# Antibody Fv design against molybdopterin-guanine dinucleotide biosynthesis protein B

The target is molybdopterin-guanine dinucleotide biosynthesis protein B from Acidobacteriota.

Target sequence: MRIIVGGLGRKTGKTTLVCRIIALSRDRQWTAVKISHHQPPGGAPYSLQADDAAGDTRRFREAGAHRTFWLQGDLASALPDLKALLADTPNWIVESGAALRHLEHDFALLAVDPAHIEDEKVLGLLDRGEVDG

Starting Fv, numbered sequentially along each chain: VH: QVQLQESGAEVMKPGASVKISCKATGYSFLDYDMEWVKQRPGHGLEWIGEILLLFGVSYYNEKFKGKATFTADTSSNTAYMQLSSLTSEDSAVYYCARSGEGMDYWGQGTTLTVSS VL: DIELTQSPATLSVTPGDSVSLSCRASQSIGNDLHWYQQKSHESPRLLIKYATQSESGIPSRFSGSGSGTDFTLSINSVETEDFGMYFCQQDKSYPDTFGGGTKLEIK

Computed backbone of the complex, before any changes:
Amino acid sequence: MRIIVGGLGRKTGKTTLVCRIIALSRDRQWTAVKISHHQPPGGAPYSLQADDAAGDTRRFREAGAHRTFWLQGDLASALPDLKALLADTPNWIVESGAALRHLEHDFALLAVDPAHIEDEKVLGLLDRGEVDG
Amino acid sequence: QVQLQESGAEVMKPGASVKISCKATGYSFLDYDMEWVKQRPGHGLEWIGEILLLFGVSYYNEKFKGKATFTADTSSNTAYMQLSSLTSEDSAVYYCARSGEGMDYWGQGTTLTVSS
Amino acid sequence: DIELTQSPATLSVTPGDSVSLSCRASQSIGNDLHWYQQKSHESPRLLIKYATQSESGIPSRFSGSGSGTDFTLSINSVETEDFGMYFCQQDKSYPDTFGGGTKLEIK
């Protein structure tokens, strides 16, 4: 099961949605990845680290994720390492709208602020699975 | 190297429309949102809005609804802002900026002068 | 709209002084507060993101602190290249807003 969770705008509840999916499917061994534009020290284009003691990756583990990772920096530069990581796992979930362009997946979910739902019919641009909107 | 290159300065008459371009190089264009910011002397910085380039969805500051319209050409990695029904209040420097964690890269600014 | 109030409006200092710039939000914005420097005739430059995190390439004399409604940008030992405008900005909720700025100038 390969899932990408994105958001349409800021603070739409992506992390909460990821945590709920993991908690509802605890019989799967989830690898959960958060991607942020947080640049690593020393000018590296990205870093991919197992488990962060704070923040969203801790929430993923508390929801029942088997392994958790934090990718910081430029997603496009990180793709070879990210793909190698995900190739080892039958069940993964990635919190990143940008990943939709770069990763094959079974489902793509889009978190939307209810206050903005009526603005457009553009929500159907997401991929091969289903669009939650 | 990430770079945002804006179109050149414009001198326009009241009532006209103008389209400012912002060409992005050095990164994956659709992976980031694009912000638009207005700066006038004495009025500081004003957020006009943003376009979520992956989805083609825009959010506007209420002050600029009906004034500003965002578009993009994904084949040329170029974002656009159109300003309509120009008045002297639209005379300003306009920036595009990439939305990462904060606005981490800015265009050089486009000076718009609206005068009769 | 979330209002950001910067103080002081102008700060006159001698190179080598240490200074603090204040940004106060009209409601809690957590840590969704960013600091920018703008020198004369230049675009803004991101200094500090998420209240406390230095952007890559920013000198260590710049630091940010605070959360919620009260935020501070500190410059230890101001250098001549630091004179210019400083803006805070929030992206907690739409619309984004900027503070009115603090001008850092030579005494």

Every structure and outcome here is a computed prediction, not a laboratory measurement.

## Trial 1

Are VH Leu30→Arg, VH Tyr32→Phe and VL Asp91→Asn together likely to make the binder stickier? No, it is predicted to be far less sticky, and no reliable pose emerges.

Leu30 lies against target Arg101, where another arginine could be repelled. Phe32 lacks the hydroxyl that bonds Tyr32 to target Asp74, and Asn91 removes a negative charge beside target Arg10. Any of these could contribute.

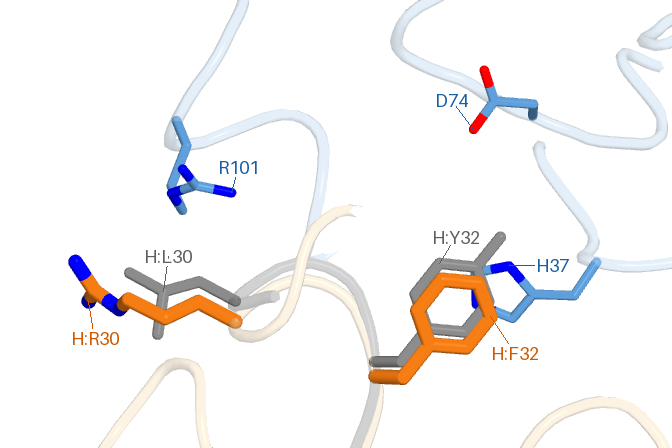
VH Tyr32→Phe and Leu30→Arg near target His37, Asp74 and Arg101, with old side chains gray, new ones orange and target residues blue. The close-ups each come from a single predicted structure, whose polar contacts are dashed; the discussion ignores those that don't recur across predictions.

## Trial 2

Say we engineer in VH Tyr32→Ser and Tyr59→Pro: gain, loss or no real change? A large predicted loss.

Tyr32 in CDR-H1 rests on target His37, while Tyr59 in CDR-H2 meets target His116 and hydrogen-bonds to the Leu8 backbone. Neither replacement has a tyrosine's reach, and proline may distort the backbone, though the variant's placement is too uncertain to check.

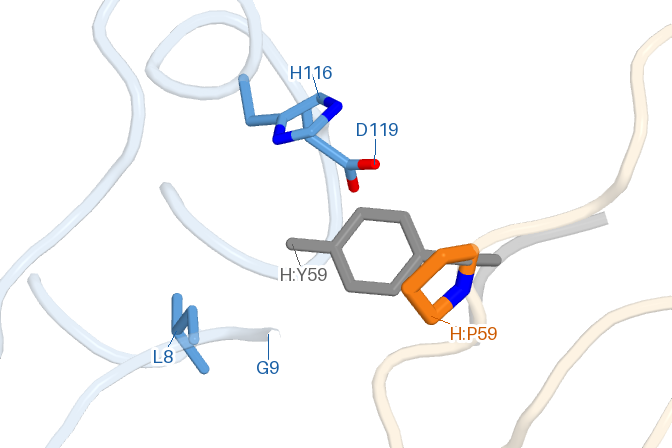
VH Tyr59→Pro near target Leu8 and His116.

## Trial 3

Is the VH Asp31→Thr variant going to bind worse? Yes, far worse in the prediction, with no dependable binding geometry.

Asp31 in CDR-H1 sits against a target helix, touching Ala98, forming a salt bridge with Arg101 and hydrogen-bonding to His102. Threonine is uncharged and cannot keep the salt bridge. Since this mutation comes alone, it suggests that the carboxylate is an anchor.

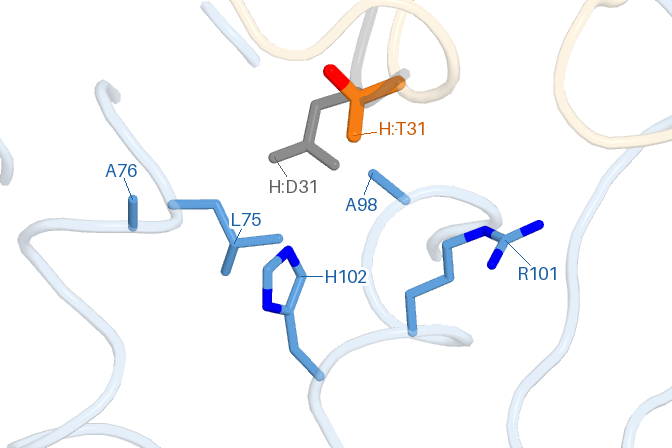
VH Asp31→Thr near target Ala98, Arg101 and His102.

## Trial 4

Does combining VH Tyr32→Leu, Leu52→Val and Leu54→Ser help, hurt or do nothing? It hurts predicted binding badly.

In CDR-H2, Leu52 covers target Leu8, and Leu54 fits against target Gly97 and Arg101. Shorter side chains probably leave gaps, while Leu32 gives up both ring and hydroxyl. The new pose is unresolved, and the effects cannot be separated.

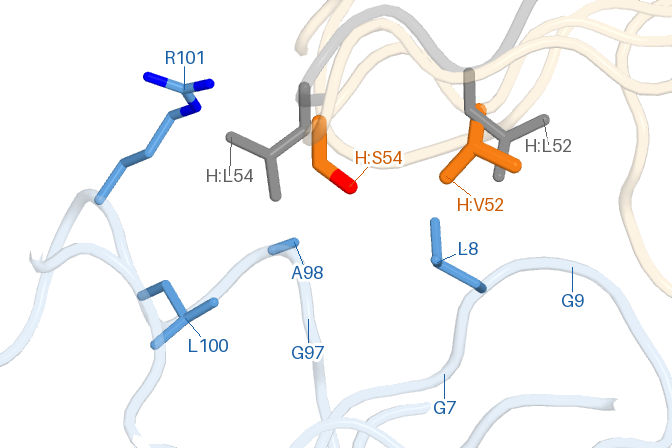
VH Leu54→Ser and Leu52→Val near target Leu8, Gly97 and Arg101.

## Trial 5

What do VH Phe55→Gly and VL Asp32→Gly do to affinity? They are predicted to reduce it sharply, leaving no trustworthy pose.

Phe55 nestles among target Leu8, Leu100 and Leu110, a hydrophobic patch suited to a large ring. VL Asp32 forms a salt bridge with target Lys11. Glycine can supply neither interaction, and it may also loosen both loops.

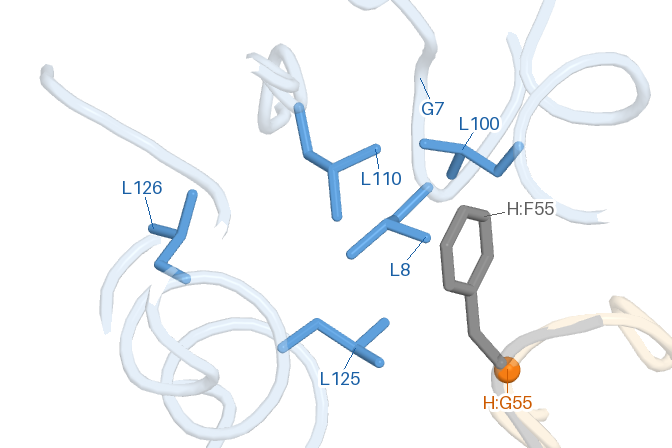
VH Phe55→Gly near target Leu8, Leu100 and Leu110.

## Trial 6

Are VH Ser99→Pro and VL Lys92→Gln likely to make the binder stickier? Yes, the prediction is stickier, and this variant becomes the running best.

Before and after, VH position 99 only grazes target His37 and VL position 92 only grazes target Lys11. Elsewhere, VH Val57 gains contact with target Lys121, while hydrogen bonds from VH Tyr32 to target Asp74 and from VH Glu101 to the target His38 backbone disappear.

These contacts do not clearly explain the gain. Proline may stiffen CDR-H3, or glutamine may ease repulsion from Lys11.

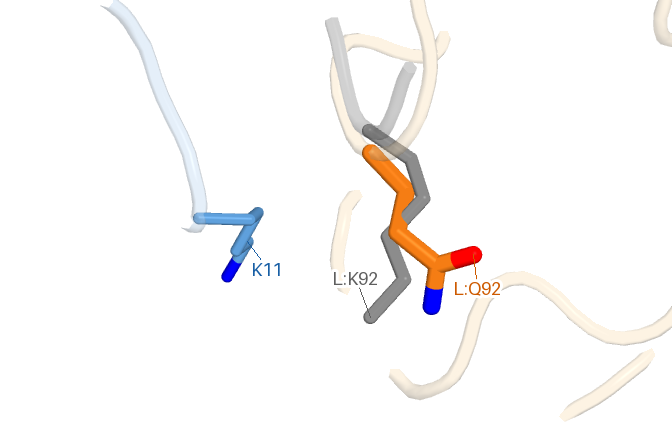
VL Lys92→Gln near target Lys11.

## Trial 7

Suppose we add VH Leu52→Met and VL Tyr94→Thr: gain, loss or no real change? A predicted loss against the running best.

Met52 keeps contact with target Leu8 and adds Gly9. Tyr94 in CDR-L3, however, lies across target Gly9, Arg10 and His116 and bonds to the Arg10 backbone, whereas Thr94 merely brushes Arg10. The VH Val57 contact with target Lys121 and the VH Tyr59 bond to target Leu8 also go. Losing the ring is a plausible cause, though it is not isolated.

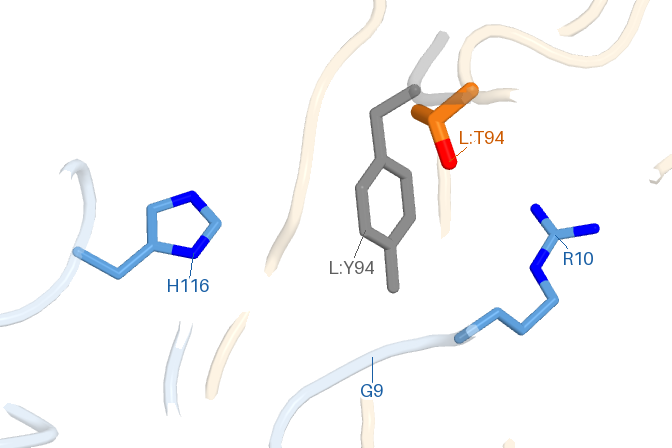
VL Tyr94→Thr near target Gly9, Arg10 and His116.

## Trial 8

Will a variant with VH Ser28→Glu, VL Gln53→Glu and VL Glu55→Met bind worse? No, it is predicted to bind better, and all three mutations enter the running best.

Ser28 hydrogen-bonds to target Arg101. The longer, charged Glu28 makes that a salt bridge and also reaches target Ala76. VL position 53 stays at the fringe of target His38, and Met55 drops a faint contact with target Gln39. VH Glu101 regains its bond to the His38 backbone. The salt bridge is the most visible explanation, but the VL mutations may contribute.

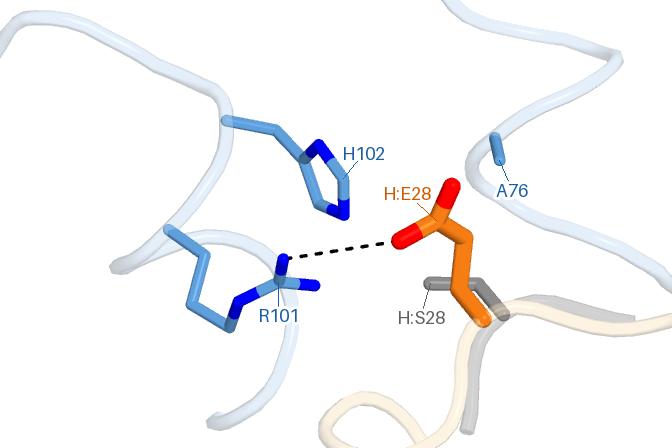
VH Ser28→Glu near target Ala76 and Arg101.

## Trial 9

How should we rate VH Tyr32→Arg, Leu54→Arg and Val57→His together: helpful, harmful or neutral? Very harmful to predicted binding, with no convincing placement on the target.

In the running best, these residues lie against target His37, Arg101 and Leu8, respectively. Arg54 would bring like charges together, Arg32 trades a ring for more positive charge, and His57 puts a bulkier, polar group beside a leucine. Each is a possible mismatch.

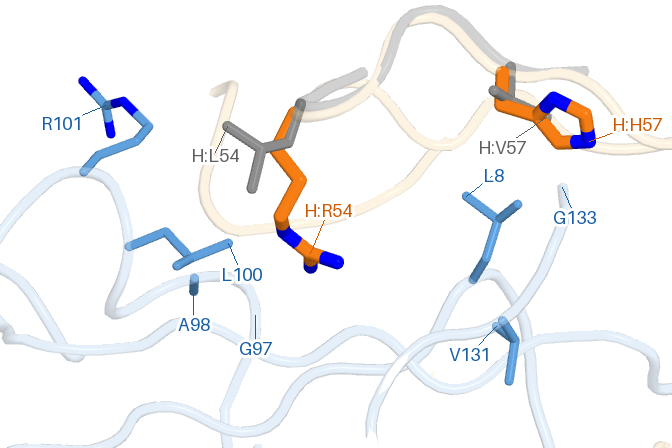
VH Leu54→Arg and Val57→His near target Leu8 and Arg101.

## Trial 10

What happens to affinity with VH Tyr32→His, Leu53→Ile and Val57→Ala? Predicted affinity falls steeply.

His32 still lies against target His37, and position 53 has no lasting contact with either side chain. Val57 presses on target Leu8, but the smaller Ala57 only skims Leu8, Lys121 and Val122. Looser packing may matter, although the contacts hardly account for so large a drop.

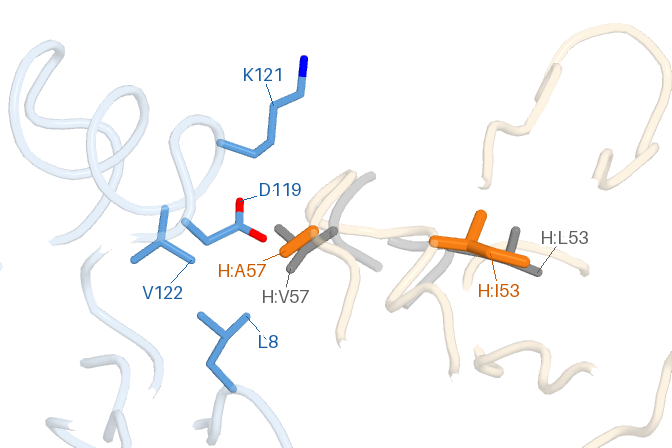
VH Val57→Ala and Leu53→Ile, with target Leu8, Lys121 and Val122.

## Trial 11

Is VH Glu50→Tyr likely to make the binder stickier? No, likely less sticky than the running best.

Glu50 in CDR-H2 forms a salt bridge with target Arg10. Tyr50 rests on that arginine and bonds to its backbone, but carries no charge, and VL Tyr94 loses contact with target Gly9. The new contacts apparently fail to make up for the lost charge pairing.

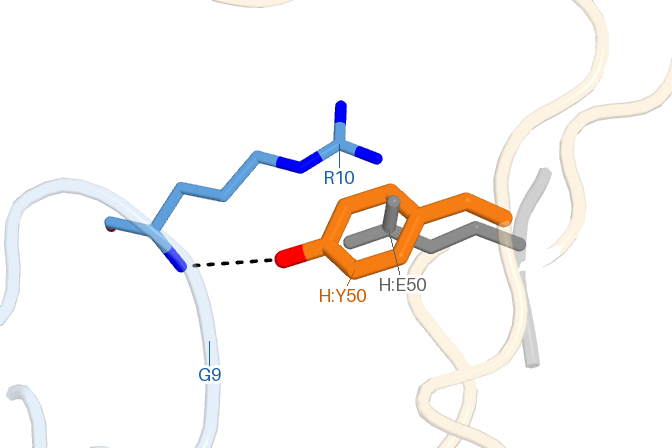
VH Glu50→Tyr near target Gly9 and Arg10.

## Trial 12

Say we introduce VH Glu101→Gly: gain, loss or no real change? A predicted gain, which is carried into the running best.

Glu101 in CDR-H3 lies against target His37 and His38, bonding to both the backbone and side chain of His38. Glycine keeps only a slight touch on His37. However, framework residue VL Lys49 now hydrogen-bonds to the target His37 backbone and to Gln39, against which it also packs. Removing the side chain probably lets this target loop settle against VL, so even a well-bonded residue can stand in the way of a better arrangement.

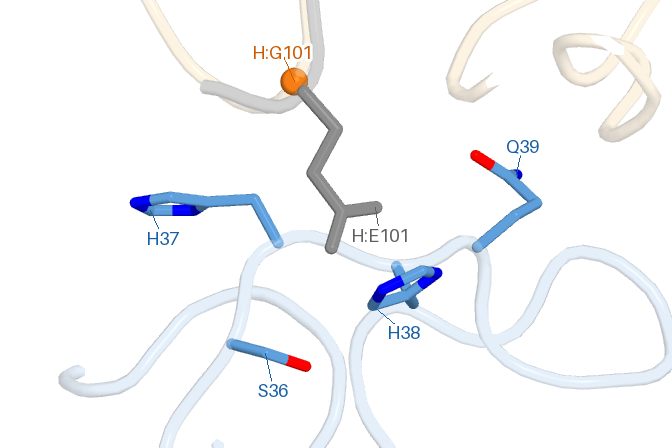
VH Glu101→Gly near target His37, His38 and Gln39.

## Trial 13

Is the VL Gln92→Asn variant going to bind worse? No, it is predicted to bind about equally, and the running best keeps Gln92.

Glutamine lightly touches target Arg10 and Lys11, and asparagine brushes only Lys11. Both are neutral amides at the edge of the interface, where length seems to matter little.

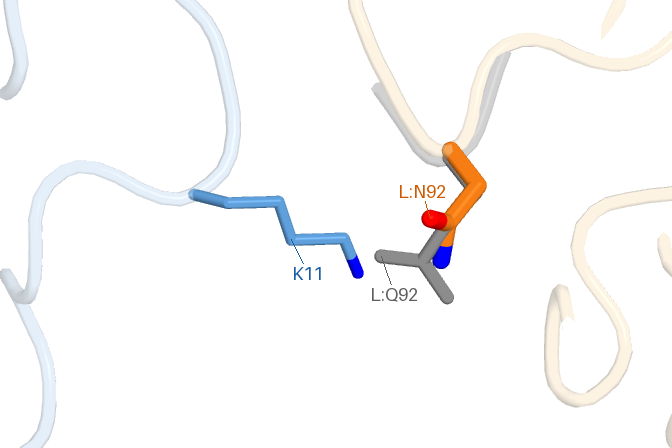
VL Gln92→Asn near target Lys11.

## Trial 14

Do VH Gly101→Glu, VL Glu53→Gln and VL Gln92→Asn together help, hurt or do nothing? They hurt predicted binding greatly.

Glu101 recovers its bonds to target His38. But VL Glu53, which in the running best packs against and bonds to target His38 and Gln39, gives way to a glutamine with no steady contact. VL Lys49 loses its bond to the target His37 backbone, and VH Gly56 and Val57 let go of target Lys121. A new contact between VL Asp91 and target Arg10 does not compensate.

Asn92 makes little difference alone, which points to the two reversions. Trial 12 implicates Glu101, while the share due to Gln53 remains unknown.

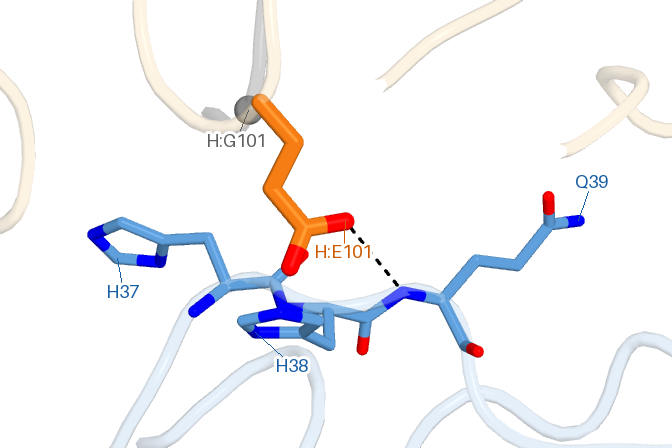
VH Gly101→Glu near target His37, His38 and Gln39.

## What the target wants

The best design overall comes from trial 12 and is predicted to bind far better than the start, with a confidently modelled interface. It carries VH Ser28→Glu, Ser99→Pro and Glu101→Gly, plus VL Gln53→Glu, Glu55→Met and Lys92→Gln.

Final sequence: VH: QVQLQESGAEVMKPGASVKISCKATGYEFLDYDMEWVKQRPGHGLEWIGEILLLFGVSYYNEKFKGKATFTADTSSNTAYMQLSSLTSEDSAVYYCARPGGGMDYWGQGTTLTVSS VL: DIELTQSPATLSVTPGDSVSLSCRASQSIGNDLHWYQQKSHESPRLLIKYATESMSGIPSRFSGSGSGTDFTLSINSVETEDFGMYFCQQDQSYPDTFGGGTKLEIK

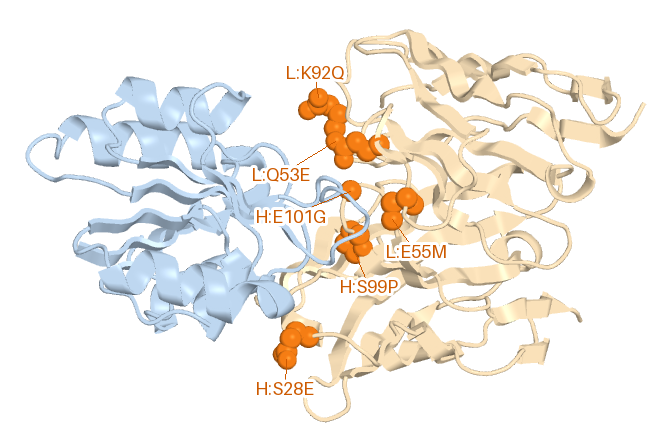
The final complex, with the target pale blue, the binder pale orange and side chains that differ from the start as orange spheres.

The predictions favor acidic side chains opposite the target's basic ones. VH Glu28 and Asp31 meet Arg101; VH Glu35, VH Glu50 and VL Asp96 meet Arg10; and VL Asp32 meets Lys11. Single mutations support Asp31 and Glu50 most directly.

They also favor keeping hydrophobic bulk around target Leu8, supplied by VH Leu52, Phe55, Val57 and Tyr59, and keeping the rings of VH Tyr32 against target His37 and VL Tyr94 against target Gly9 and Arg10. This evidence comes from combined mutations, so each residue's importance is less certain.

At the target's His37–Gln39 loop, the models prefer glycine over glutamate at VH position 101, apparently leaving room for VL Lys49 and Glu53. VL position 92 tolerates either neutral amide.

The predictions argue against removing the anchoring acids and, more tentatively, against placing arginine beside target Arg101 or shrinking the side chains around target Leu8.